# A minibinder against a Bacillaceae 3-hydroxyacyl-CoA dehydrogenase domain

A lone phenylalanine, set in a loop near valine, proline and leucine side chains, marked the site studied here. The target was a 3-hydroxyacyl-CoA dehydrogenase NAD binding domain-containing protein from Bacillaceae, and the binder was a 65-residue miniprotein. All structures were modelled, and every outcome reflects a prediction about the interface rather than a measured affinity.

Target sequence: MQQAHLVIEAASEQMSVKKQIFETLDQFAEAEAIFASNTSSLSITELAAVTSRPEKVIGMHFMNPVPVMKLVEVIRALQTSDDTYQVVYETAKTLNKKPQLKWKTSQGLYQTAY

Starting binder: MRLEDLPGKEAVLIETRPRPDNPERPFNASVYYDPGLVSPELVEFALDMARSLRANLVDVIPYPQ

Modelled complex:
């Protein structure tokens, strides 16, 4: 099974830093690349908006200690496409992680317990 | 994607690419960071993330200082 190119960002929880990183990634990454942020609290929708590929931007929040914790939060932005979500969800499941979907729809509000 | 294109940020980046010919380790992963800006603890966190995805670590590339 072929998996998409995935770039995971782990940086300080500062939106301005993450935006600059995502803008830079967007300029140089391959067109099919998916960008994931390991943020627990910052808006993925806002990060996606600074890129030219907002449908390929998603959250993947790993829990410490990473080798032990099976939970990975998969956080959809308003723009995140079903294809992007499916790739990331299946990546986490294939690798024996337990992804927990968090997403918004046009009809409702996404609410995350932290 | 190339390391020199990334500004010196407080970030670790994990780039993964599929390896369909290795089901035990189905991804190659490259981990990029600036040692002047990123703590060793964040680097270890990122390496743990790559290992939890069962990626082969092909490059661990500090930015030049």
């Amino acid at each position: 099974m072929q998996q998409a190119h995935l770039v995971i960002e782990a940086a300080s929880e500062q939106m301005s830093v993450k935006k600059q990183i995502f803008e830079t990634l967007d300029q140089f990454a391959e067109a099919e690349a998916i960008f994931a942020s390991n943020t627990s609290s910052l808006s993925i929708t806002e990060l996606a908006a600074v890129t030219s590929r907002p449908e390929k931007v998603i959250g993947m929040h790993f829990m410490n200690p990473v080798p032990v914790m099976k939970l990975v939060e998969v956080i959809r932005a308003l723009q995140t496409s079903d294809d992007t979500y499916q790739v990331v969800y299946e990546t986490a499941k294939t690798l024996n992680k337990k992804p927990q979907l968090k997403w918004k729809t046009s009809q409702g509000l996404y609410q995350t317990a932290y | 994607m190339r390391l020199e294109d990334l500004p010196g940020k407080e970030a670790v980046l994990i780039e993964t690419r599929p390896r369909p010919d290795n089901p035990e380790r189905p991804f190659n992963a490259s981990v990029y960071y600036d040692p002047g800006l990123v703590s060793p603890e964040l680097v270890e966190f990122a390496l743990d993330m790559a290992r939890s995805l069962r990626a082969n670590l092909v490059d661990v590339i500090p930015y030049p200082q």

In the starting model, the binder's first strand paired with the target strand running from Leu6 to Ala10. The binder's helix lay against target Phe62, Val66, Pro67 and Leu95. A script chose the mutations, all in the binder, and each design was made from and compared with the best so far, called the working design.

## The paired strand and the helix beside it

The first design carried E15P, at a first-strand glutamate that had rested against target Val7. Computed binding went down. The binder could no longer be placed reliably, possibly because proline lacks an amide hydrogen and restricts the backbone, making it a poor fit within a paired strand.

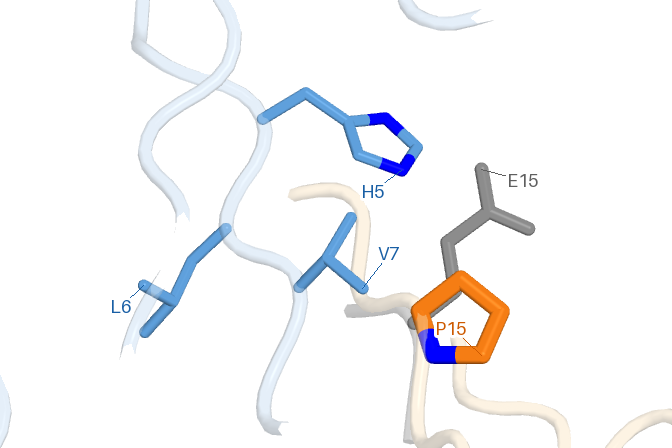
E15P is shown beside target His5, Leu6 and Val7, with the old side chain gray, the new one orange and target residues blue. Dashes in these pictures mark polar contacts in a single prediction; the text counts only contacts that most of the models share.

L42F enlarged a helix residue that had only grazed target Ala10. Predicted affinity stayed about level, and the starting sequence remained the working design. The phenylalanine made fuller contact with Ala10, but covering so small a side chain apparently offered little.

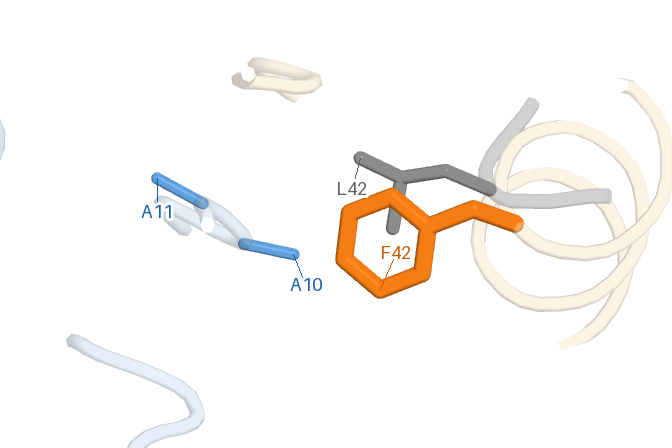
L42F is shown with target Ala10 and Ala11.

In the loop leading into the first strand, E10R replaced a glutamate that had hydrogen-bonded to target Ser12, both backbone to backbone and through a further bond. The mutation was expected to reduce affinity. No dependable pose emerged, so disruption of the Ser12 bonds was a plausible but unconfirmed cause.

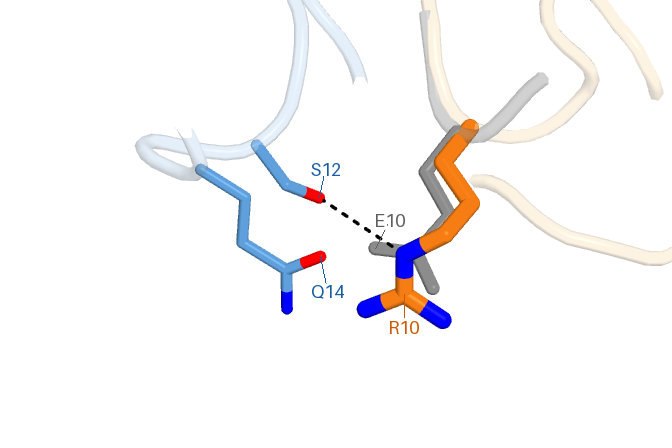
E10R is shown with target Ser12 and Gln14.

D48N/A50S altered the helix, where Asp48 had lain against target Val66 and Pro67 and Ala50 had made no lasting contact. Computed binding rose sharply, and this became the working design. Asn48 retained only Pro67, and Ser50 stayed off the target. Elsewhere, binder Met1, Phe27 and Leu42 gained target Phe28, Thr94 and Ala11, respectively, while binder Ala11 lost target Ala11 and binder Phe45 lost Asn64. Removing a charge beside nonpolar residues may have lowered the cost of burial, although neither mutation was tested alone.

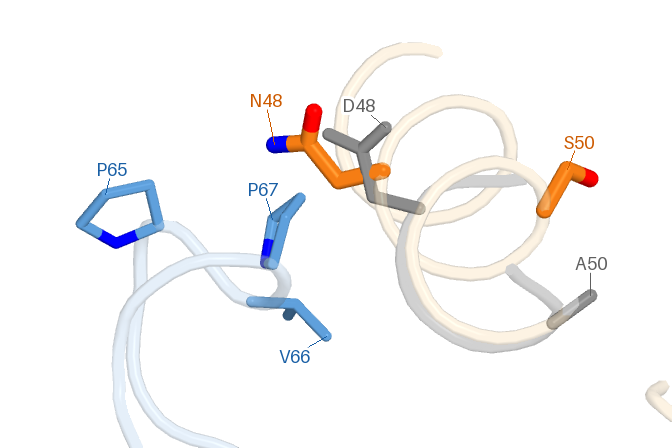
D48N/A50S is shown with target Pro65, Val66 and Pro67.

## The ends of the first strand and its neighbours

E10V/R17Q changed both ends of the paired segment. In the working design, Glu10 merely brushed target Ala10, Ala11 and Ser12, and Arg17 touched target Gln3. Predicted affinity fell steeply. The model gave no trustworthy arrangement of the complex, and the loss could not be assigned to either mutation.

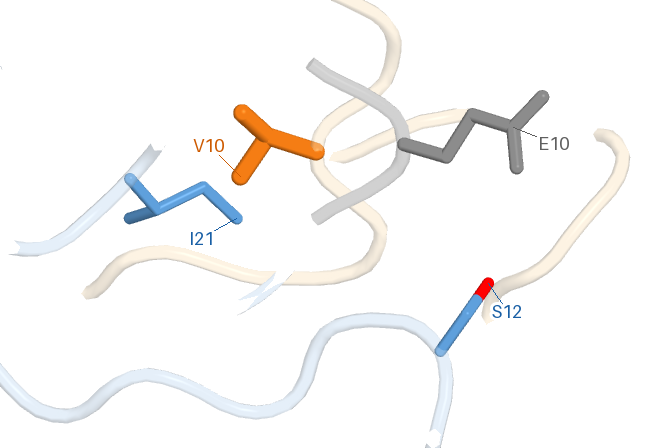
E10V is shown with target Ser12 and Ile21.

D5A/F27K replaced a loop aspartate without steady contacts and a second-strand phenylalanine that had leaned on target Thr94. Computed binding declined. Ala5 reached target Phe28 and binder Lys9 hydrogen-bonded to Gln20, but Lys27 found no stable partner. Binder Arg51 also lost target Pro67, and binder Asn56 lost its hydrogen bond to the Leu95 backbone. A charged side chain probably suited this largely nonpolar patch poorly, though D5A may have contributed.

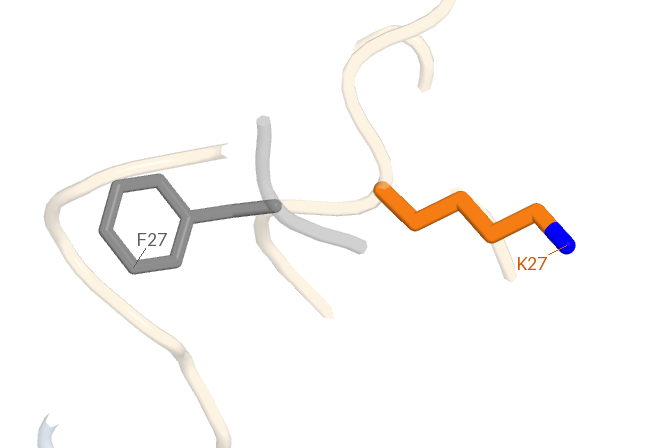
F27K is shown with the old binder laid onto the new pose and no target residue near enough to draw.

T16I came next, at a first-strand threonine whose backbone had hydrogen-bonded to target His5 and Leu6. It was expected to enhance affinity and was carried forward. Ile16 kept the backbone bond to Leu6, though not to His5, and added nonpolar contact with Leu6. Binder Arg17 gained target His5, and binder Ser52 gained Val66. Isoleucine likely helped by preserving threonine's strand-friendly β-branching while offering the leucine a wholly hydrocarbon surface.

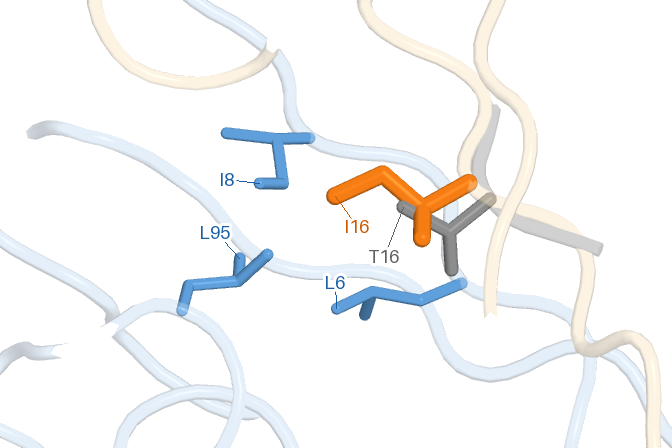
T16I is shown with target Leu6, Ile8 and Leu95.

G8H added a side chain at a loop position with no persistent target contact. Computed binding hardly moved, and the mutation was not retained. His8 likewise failed to engage the target, and binder Arg51 lost Pro67.

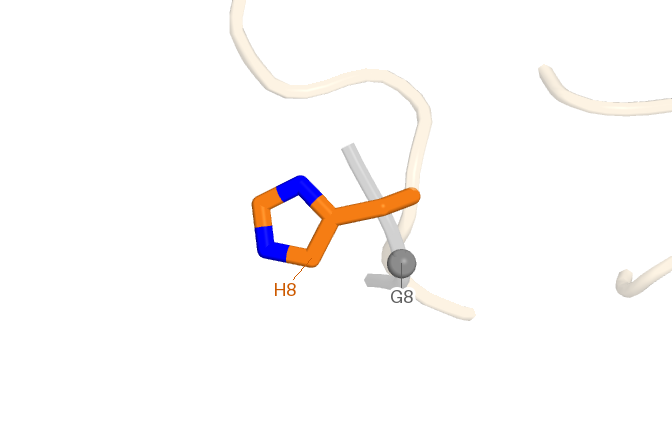
G8H is shown with no target residue close enough to be drawn.

E10L/L13I/I14A reached into the middle of the pairing. Glu10 had lightly touched target Ala10 to Ser12, Leu13 had contacted target Glu9 and Leu25, and the Ile14 backbone had bonded to target Ile8. A large drop in affinity was predicted. The pose was too uncertain to interpret. Alanine favors strands less than isoleucine and could have loosened the pairing, but the other substitutions were not excluded.

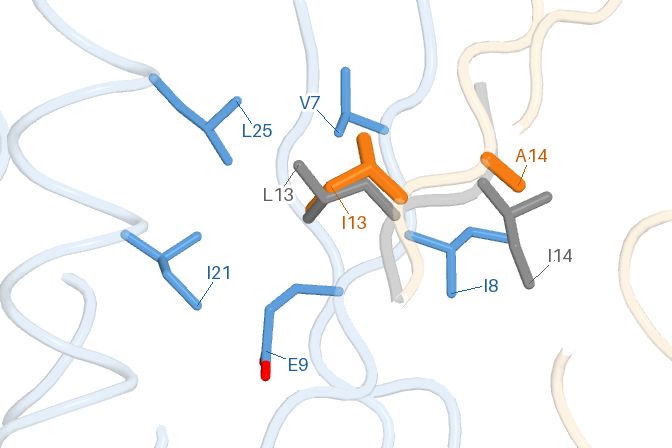
L13I/I14A is shown with target Val7, Ile8, Glu9, Ile21 and Leu25.

## The binder's loop and outer positions

G8H/I61T/P62E combined the loop histidine with changes in the third strand, all at positions lacking steady target contact. Computed binding went up, and the working design took on all three. His8 now settled against target Gln20 and Ile21, and binder Phe27 gained Leu95, while Thr61 and Glu62 remained off the interface. Because G8H alone had been neutral, the gain seemed to require one or both distant mutations. They may have adjusted the fold or its placement, but the contacts did not show how.

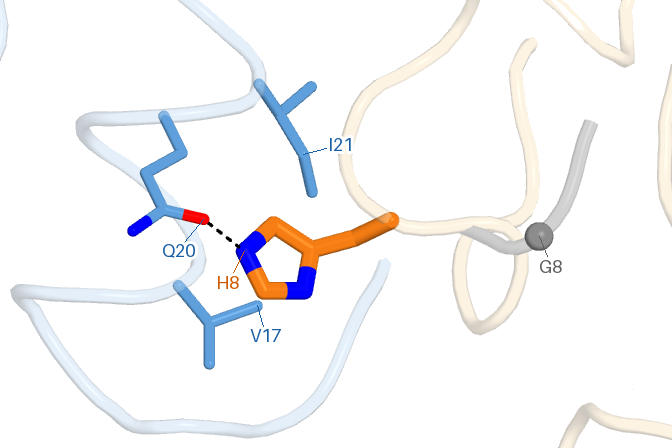
G8H is shown with target Val17, Gln20 and Ile21, with the old binder laid onto the new pose.

E10R/P18R/E44R introduced arginines at Glu10, which had skimmed target Ala10 to Ser12; at Pro18, which had rested on target Gln3 and Ala4; and at helix residue Glu44, which had no steady partner. Predicted affinity was essentially unchanged, so the working design stood. Arg10 hydrogen-bonded to target Gln20, Arg18 formed a backbone bond with Ala4, and binder Arg17 bonded to His5, while Arg44 stayed free. Binder Ile16 lost its nonpolar contact with target Leu6, and binder Phe27 lost Gln3 and Leu95. The polar gains may have offset these losses. Given the earlier E10R result, arginine's effect there evidently depended on context.

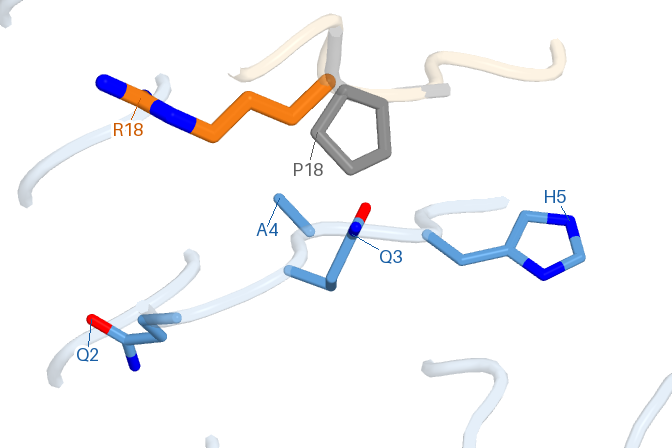
P18R is shown with target Gln2, Gln3, Ala4 and His5.

## The Leu95 patch, the strand and the Val66 loop

F27L/L47R/S52T altered the second strand and helix. Phe27 had spanned target Gln3, Thr91, Thr94 and Leu95, Leu47 had no regular contact, and Ser52 had sat against target Val66 and Pro67. The combination was expected to reduce affinity. Leu27 kept only Thr94 and Leu95, Thr52 kept only Val66, and Arg47 did not engage. Binder Asn56 lost its hold on target Leu95, and new contacts from binder Ile14 to Ile8 and Pro26 to Thr94 did not compensate. The helix may have seated less well, though no single mutation could be blamed.

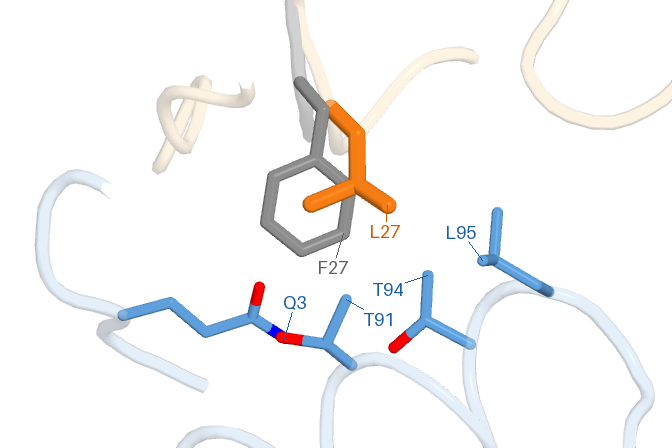
F27L is shown with target Gln3, Thr91, Thr94 and Leu95.

L13I was then tested alone, at the strand leucine contacting target Glu9 and Leu25. Computed binding held steady, and Leu13 was kept. Isoleucine reached the same partners, and binder Met1 gained target Ala29. This tolerance suggested that the earlier E10L/L13I/I14A loss arose from the other mutations or from their combination with L13I.

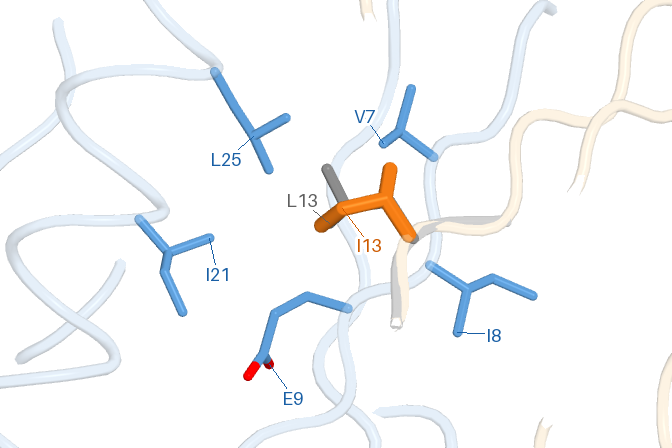
L13I is shown with target Val7, Ile8, Glu9, Ile21 and Leu25.

P18R by itself replaced the proline lying against target Gln3 and Ala4. Down went computed binding. Arg18 touched Ala4 and bonded to its backbone, but did not reach Gln3. Binder Phe27 also lost Gln3, binder Phe45 lost target Phe62, and binder Asn56 lost its bond to Leu95, although Ile14 and Pro26 of the binder gained contacts. Proline may have helped set the binder's position, a role whose loss the accompanying arginines could have masked earlier.

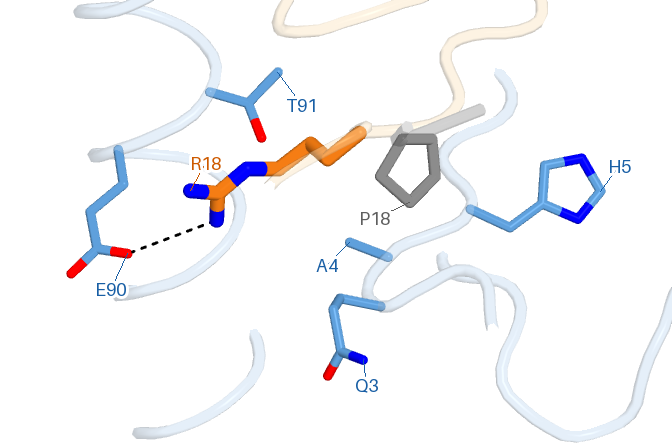
P18R is shown with target Gln3, Ala4, His5, Glu90 and Thr91.

E15A/N48D/S52T affected both strand and helix. Glu15 had touched and hydrogen-bonded to target His5, Asn48 had contacted target Pro67, and Ser52 had contacted Val66 and Pro67. Lower affinity was predicted. Ala15 only grazed target Ala4 and Leu6, Thr52 made faint contact, and binder Pro18 and Phe27 lost their contacts near the target's N terminus. Asp48 reached both Val66 and Pro67, but returned a charge to that nonpolar surface. This charge and the missing His5 bond were both plausible costs.

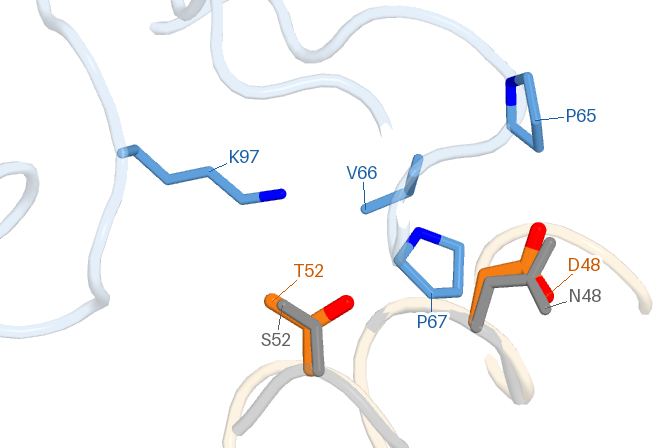
N48D/S52T is shown with target Pro65, Val66, Pro67 and Lys97.

E10R/E15P/S52T replaced the loop glutamate near target Ala10 to Ser12, the strand glutamate bonded to His5, and the serine on Val66 and Pro67. Computed binding dropped markedly. Arg10 met target Ala11, Pro15 barely reached Gln3 to His5, and Thr52 shifted to Leu95. Binder Leu13 lost target Leu25, and binder Pro18 lost Gln3 and Ala4. Together with the single E15P result, this suggested that proline disturbed the pairing, although its share of the loss was unknown.

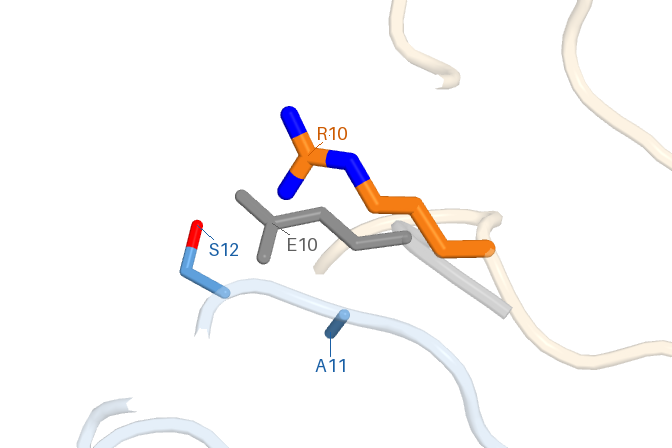
E10R is shown with target Ala11 and Ser12, with the old binder laid onto the new pose.

F27L alone shrank the side chain spanning target Gln3, Thr91, Thr94 and Leu95. Predicted affinity showed no clear change, and Phe27 was retained. Leu27 contacted only Thr94, so the ring's wider reach appeared dispensable. The earlier F27L/L47R/S52T decline therefore probably involved the helix mutations.

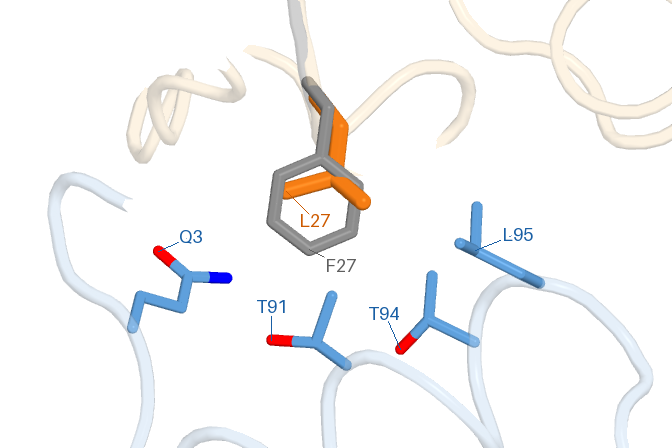
F27L is shown with target Gln3, Thr91, Thr94 and Leu95.

## The interface as a whole

The best design carried G8H/T16I/D48N/A50S/I61T/P62E. Its interface was confidently modelled, and its computed binding was far above that of the start.

Final binder: MRLEDLPHKEAVLIEIRPRPDNPERPFNASVYYDPGLVSPELVEFALNMSRSLRANLVDVTEYPQ

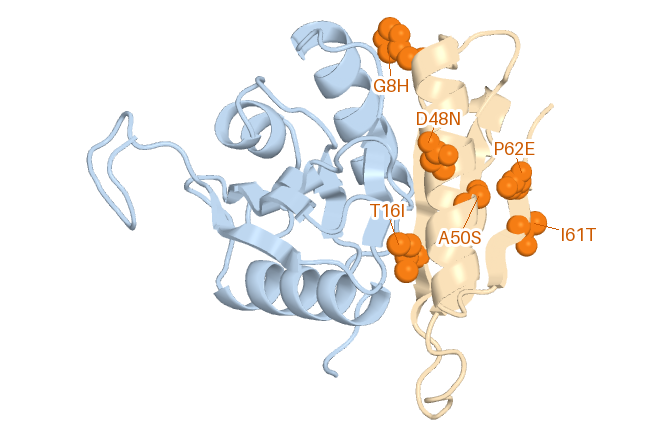
The final complex is shown with the target pale blue, the binder pale orange and side chains differing from the start as orange spheres.

The predictions favored an intact strand pairing, with the backbones of binder Val12, Ile14 and Ile16 bonded to target Ala10, Ile8 and Leu6. Isoleucine was preferred to threonine at binder position 16, the only gain traced to a single mutation. Position 13 accepted leucine or isoleucine against target Leu25. Glu15, bonded to target His5, and Pro18 appeared worth keeping, and His8 reached target Gln20 and Ile21 in the presence of Thr61 and Glu62.

Around target Phe62, Val66 and Leu95, the favored design placed nonpolar Phe45, Met49 and Leu53, none of which was varied. Small, neutral Asn48 and Ser52 lay by target Pro67, and Asn56 bonded to the Leu95 backbone. Binder position 27 accepted phenylalanine or leucine.

The predictions argued against proline at binder position 15 and against P18R on its own. More tentatively, because these mutations came only in combinations, they disfavored lysine at 27, aspartate at 48, threonine at 52, alanine at 14 or 15, and hydrophobic replacements for Glu10.